# Fitting a minibinder to a site of mixed chemistry

How can a small helical protein cover a surface where greasy side chains lie beside charged ones? Burying hydrocarbon is favorable, but stripping water from a charge is costly unless it finds a partner. This is the problem posed by the target, an organic solvent tolerance-like N-terminal domain-containing protein from Alphaproteobacteria.

Target sequence: MKNLLIIFFVLFLSSLSSDDYKIDIHGKIVNSLKHKYSNNSYYSILKLDGTFTDNFSNYGNFNALVSLEIDNSELKQHFFSAELTYQDGSIFYGQGSRTSREFEQGIGKLLITSANKRLTELVGVKCVYAINFFRSTSFTLTKCKITNSQKEALSNISSNKE

Starting 66-residue minibinder: MTDEEFSFNWRVLIAFIDSISDDDDENEDFAKELLPLLEHGSKTASSPKGRRFYADMYEHLKSLLQ

Every structure and outcome here is computed rather than measured. Each variant makes swaps in the best binder so far, the incumbent, and is compared with it. Residues belong to the binder unless marked as the target's.

## E5Y+F16Y+A55L

Should we worry that E5Y+F16Y+A55L might wreck binding? Yes, binding is predicted to worsen greatly. In the starting design, Glu5 has no steady partner, Phe16 grazes target Leu13 and Ile107, and Ala55 grazes target Arg101. The variant has no reliable placement, which such marginal contacts do not explain.

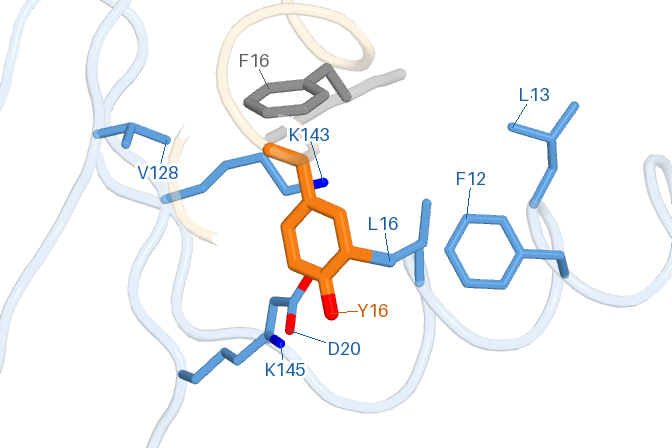
F16Y is shown near target Leu13, Val128 and Lys143, with the old side chain gray, the new one orange and target residues blue. The close-ups each come from a single predicted structure, whose polar contacts are dashed; some don't hold up in repeat predictions, and the text doesn't count them.

## E5R+I14M+K49I

Is there any binding benefit from E5R+I14M+K49I? None, it is a large predicted liability. Glu5 and Ile14 contribute little contact, but Lys49 in helix 3 forms a salt bridge with target Glu102. Isoleucine cannot pair with that charge, which may help explain why no convincing complex emerges.

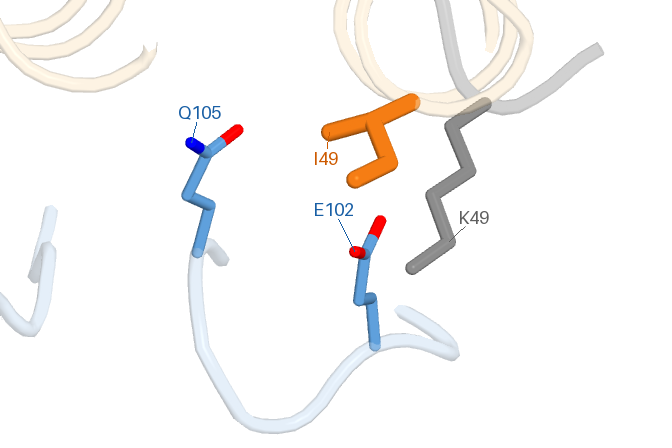
K49I is shown with target Glu102 and Gln105.

## E4F+E5Y

How does E4F+E5Y fare against the incumbent? It fares far worse in prediction. Two helix 1 acids become aromatics, and the docking turns uncertain. Neither glutamate steadily touches the target, so lost contacts offer no explanation.

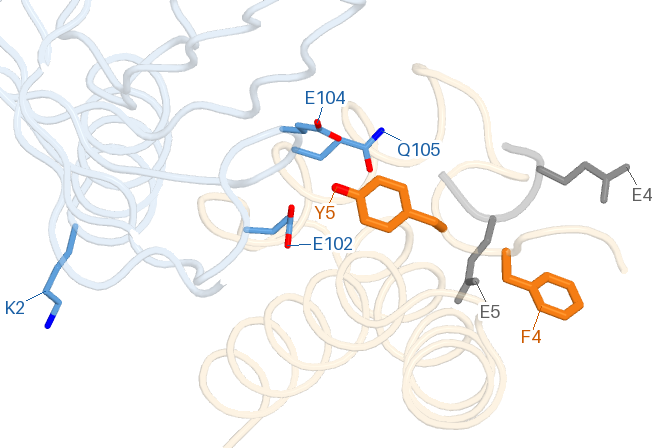
E4F+E5Y is shown with target Lys2, Glu102, Glu104 and Gln105.

## V12A+F16M+S21Q

Is predicted binding stronger or weaker with V12A+F16M+S21Q? Much weaker. Val12 rests against target Val10, while Phe16 and the loop residue Ser21 only brush the target. Alanine offers less hydrophobic surface, but without a dependable model of the variant, the cause stays open.

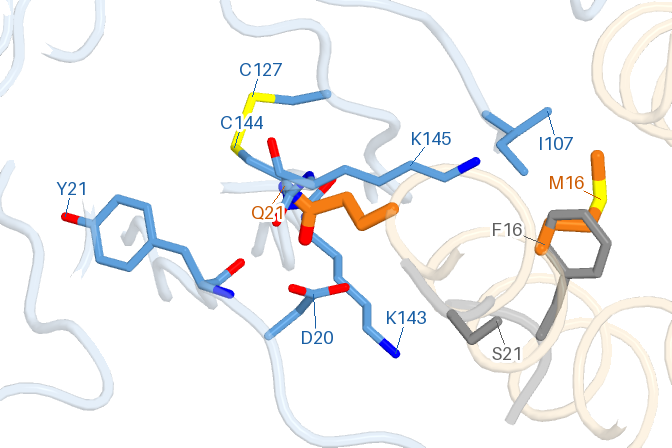
F16M+S21Q is overlaid on the earlier pose near target Asp20, Ile107, Lys143 and Lys145.

## F6L+D56V

Is F6L+D56V cause for concern? Yes, binding is expected to fall sharply. Phe6 lies against target Glu104, Gln105 and Asn132, and Asp56 engages both the charge and backbone of target Arg101. Valine cannot make those polar bonds, a possible reason the variant finds no clear position.

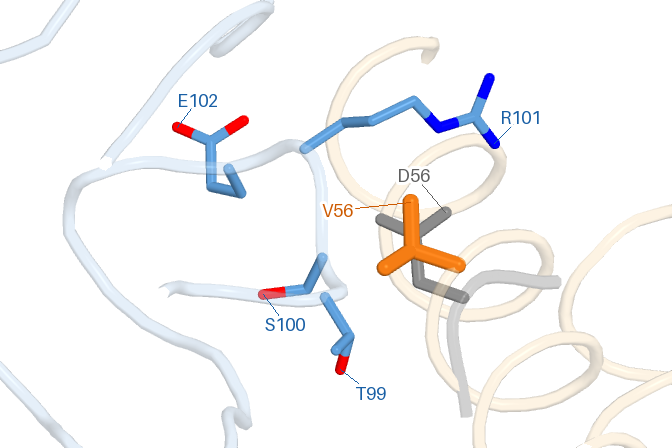
D56V is overlaid on the earlier pose near target Ser100 and Arg101.

## F6K+H60V

Does F6K+H60V bring any benefit? Yes, a predicted benefit, and it becomes the incumbent. In helix 1, Lys6 keeps the backbone hydrogen bond to target Gln105 and trades aromatic packing for a salt bridge to target Glu104 and a hydrogen bond to target Phe133's backbone.

In helix 3, Val60 still touches target Thr99 and Ile107 but gives up histidine's hydrogen bond to the threonine and its contact with target Lys109. Better charge matching plausibly helps, though neither swap is tested alone.

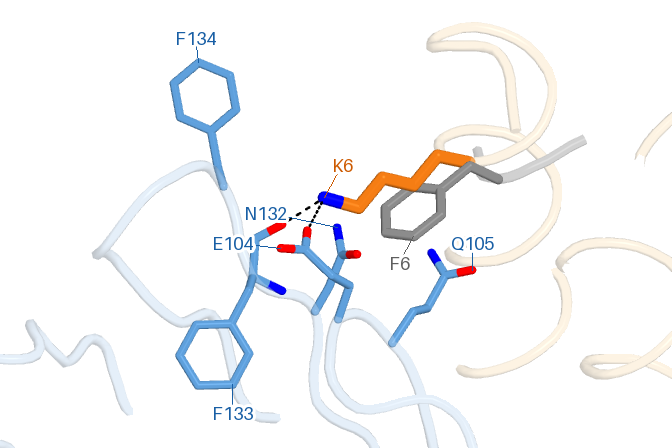
F6K is shown with target Glu104, Gln105 and Phe133.

## S21D+K49R+R52M

How does S21D+K49R+R52M compare with the incumbent? It is predicted to fare about equally and is not kept. Asp21 settles against target Lys145, and Arg49 preserves the salt bridge to target Glu102. Met52 loses its own bridge but lies along target Glu74, Arg101 and Glu102, so packing may offset the lost charge.

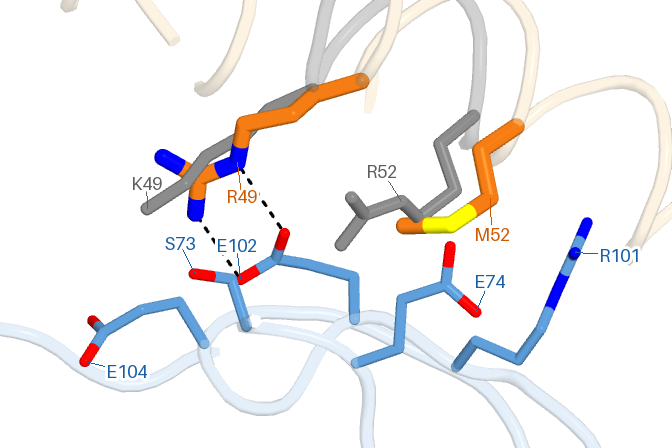
K49R+R52M is shown with target Glu74, Arg101 and Glu102.

## L13V+K49R

Stronger or weaker: which describes predicted binding for L13V+K49R? Far weaker. Leu13 in helix 1 spans target Gln105, Gly106 and Ile107, whereas Val13 meets target Ile107 and Ala130. Arg49 keeps its bridge and is tolerated in the previous variant, so suspicion falls on valine, which is shorter and less suited to helices.

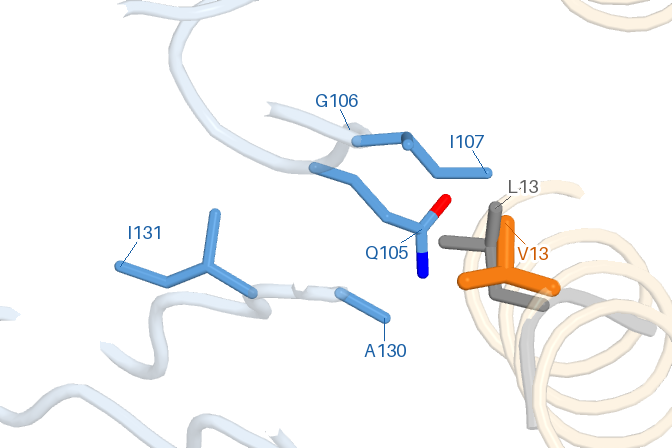
L13V is shown with target Gln105, Gly106, Ile107 and Ala130.

## I17E+R52K

Might I17E+R52K harm binding? Yes, the predicted harm is severe. Ile17 nestles among the target strand residues Val128, Tyr129, Ala130, Leu141 and Lys143, and the variant cannot be placed reliably. Burying an acid in this largely nonpolar patch seems a likelier cause than the charge-preserving swap at position 52.

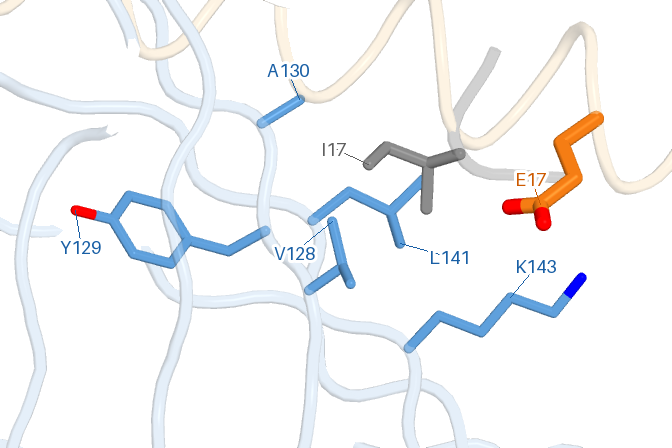
I17E is overlaid on the earlier pose near target Val128, Ala130 and Leu141.

## D22Q+R52Y

Is anything gained from D22Q+R52Y? Neither benefit nor harm is predicted, so the incumbent stays. Gln22 keeps the loop's contact with target Lys145 and adds hydrogen bonds to target Asp20 and Ile146. Tyr52 hydrogen-bonds to target Glu74 but forfeits the bridge to target Glu102. Gains and losses may cancel.

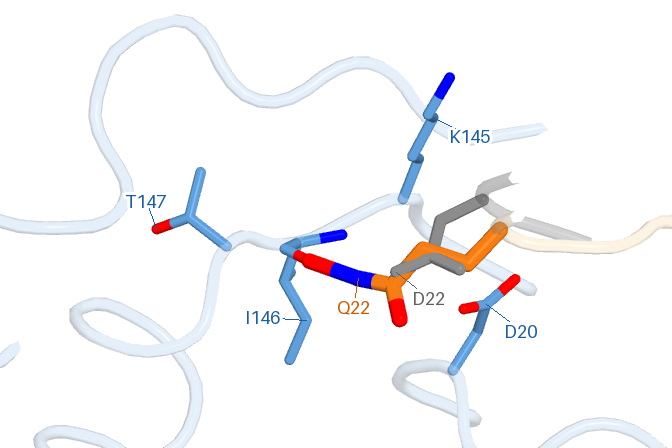
D22Q is shown with target Asp20, Lys145 and Ile146, with the old binder overlaid on the new pose.

## L13D+D22E+R52K

How does L13D+D22E+R52K fare? Far worse, by prediction, with no trustworthy bound arrangement. The swaps at 22 and 52 conserve charge, whereas Asp13 puts an acid where leucine covers target Gly106 and Ile107. Losing that hydrophobic cover is the likeliest problem.

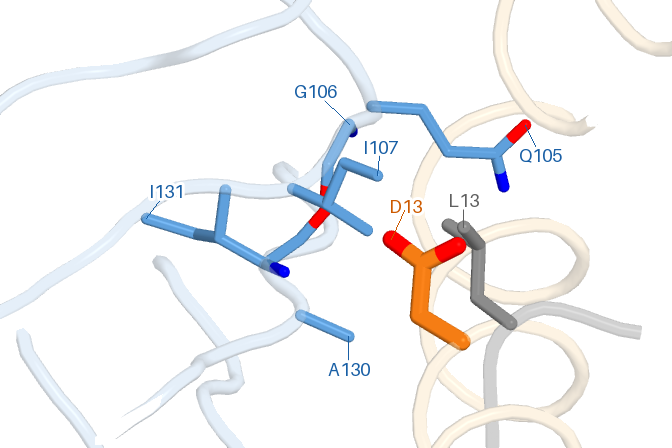
L13D is overlaid on the earlier pose near target Gln105, Gly106 and Ile107.

## K49R+F53V+A55S

Is K49R+F53V+A55S expected to bind more strongly or more weakly? More strongly, and all three helix 3 swaps carry forward. Arg49 retains the bridge to target Glu102, and Val53 packs against that glutamate, where Phe53 only skims target Gln105. Ser55 has no steady partner here, while Asp56 gains a hydrogen bond to target Glu102's backbone. A closer fit to this target loop may outweigh some packing lost by Leu13 and Ile17.

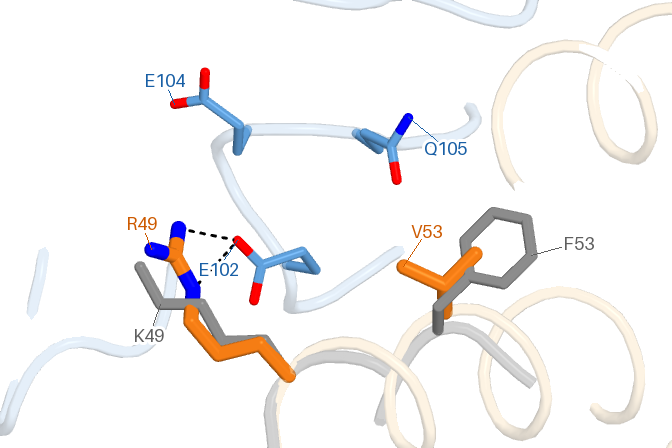
K49R+F53V is shown with target Glu102, Glu104 and Gln105, with the old binder overlaid on the new pose.

## K6P+L38N+D56S

Should K6P+L38N+D56S worry us? Yes, modelled binding deteriorates badly, with no settled docking. Proline removes Lys6's bridge to target Glu104 and may distort helix 1. Serine may not reach the target backbone at Arg101 and Glu102 as Asp56 does. Leu38 hardly meets the target, though asparagine there could disturb the binder's fold.

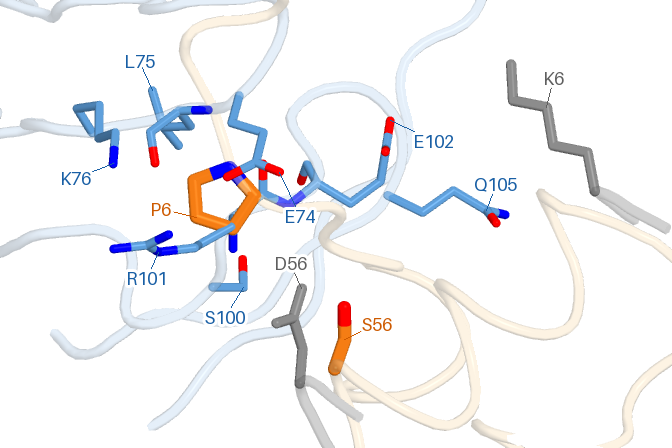
K6P+D56S is overlaid on the earlier pose near target Arg101, Glu102 and Gln105.

## F30L+K32R+S46P

Does binding benefit from F30L+K32R+S46P? Yes, a gain is predicted, making this the incumbent. In helix 2, Phe30's packing against target Leu11 and Ser14 disappears, and none of the new residues steadily touches the target. The binder shifts, and Ile20 gains contact with target Val128. The effect may be indirect, since the swapped residues' contacts do not explain it.

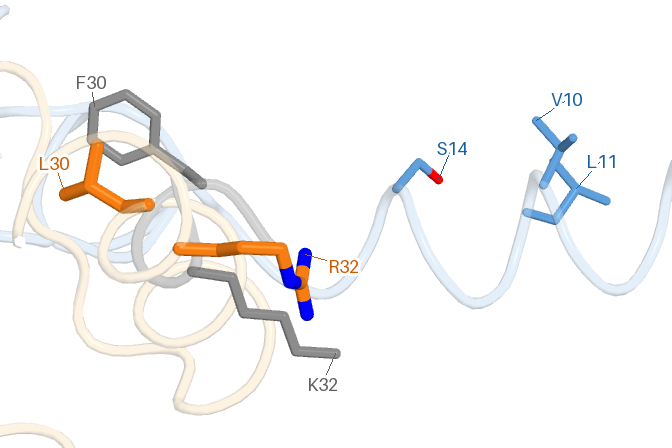
F30L+K32R is shown with target Val10, Leu11 and Ser14.

## F16V+D18E+I20V

How does F16V+D18E+I20V measure up? It is predicted to fare worse. Glu18 preserves the salt bridge to target Lys22, but Val16 scarcely reaches target Ile107, and Val20 loses the packing against target Val128. Ile17 also loses its backbone hydrogen bond to target Lys143. The smaller side chains may underfill the interface.

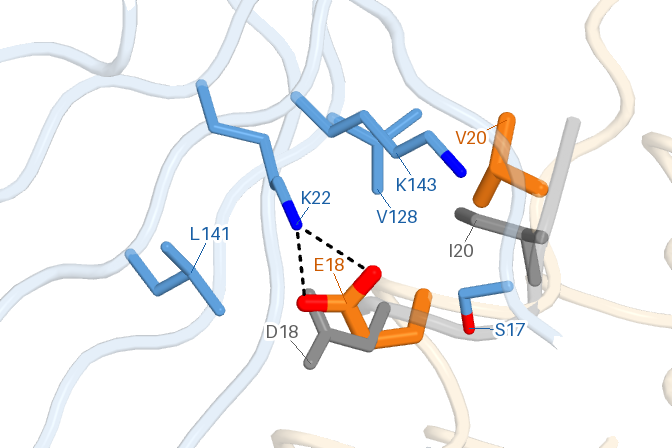
D18E+I20V is shown with target Lys22, Val128 and Lys143, with the old binder overlaid on the new pose.

## L13A+I17L+R49K

Is computed binding stronger or weaker for L13A+I17L+R49K? Much weaker. Ala13 gives up leucine's packing against target Gln105 and Ile107. The binder shifts, and Leu17 leaves target Ala130 while picking up target Leu141, Thr142 and Lys143. Lys49 keeps the bridge to target Glu102, which suggests the trouble lies in helix 1.

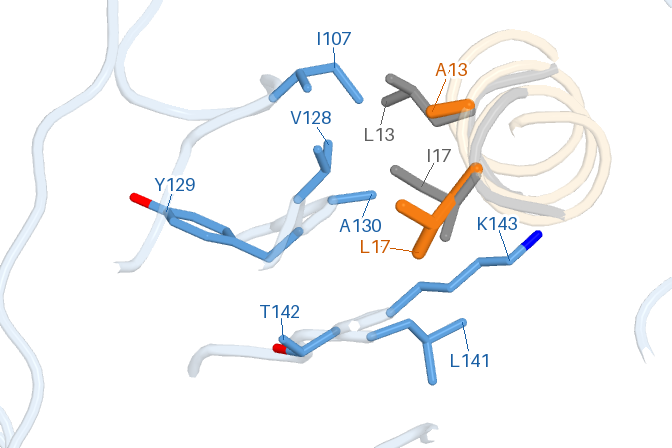
L13A+I17L is shown with target Ile107, Ala130 and Leu141, with the old binder overlaid on the new pose.

## What this target wants

The best design carries F6K+F30L+K32R+S46P+K49R+F53V+A55S+H60V. It ranks far above the start, and its interface is confidently predicted.

Final sequence: MTDEEKSFNWRVLIAFIDSISDDDDENEDLARELLPLLEHGSKTAPSPRGRRVYSDMYEVLKSLLQ

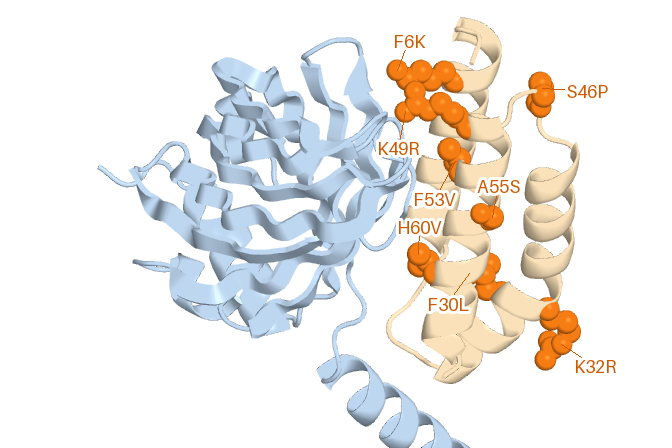
The final complex shows the target in pale blue and the binder in pale orange, with side chains that differ from the start as orange spheres.

The predictions favor a hydrophobic face against the target's strands. Trp10, never varied, covers target Ala130, Ile131, Asn132 and Phe139. Leu13, Phe16, Met57 and Val60 gather around target Ile107, while Ile17 and Ile20 cover target Val128 and make backbone hydrogen bonds to target Lys143.

Around that face, they favor complementary charges: Lys6 for target Glu104, Asp18 for target Lys22, Arg49 and Arg52 for target Glu102, and Asp56 for target Arg101. Lysine also forms the bridge at position 49, and position 52 appears to tolerate methionine or tyrosine.

They disfavor shrinking Leu13, placing acids at 13 or 17, trimming Phe16 and Ile20, removing the charge at 49 or 56, and putting aromatics at 4 and 5 or proline at 6. Because every variant combines swaps, these preferences for individual positions remain inferences.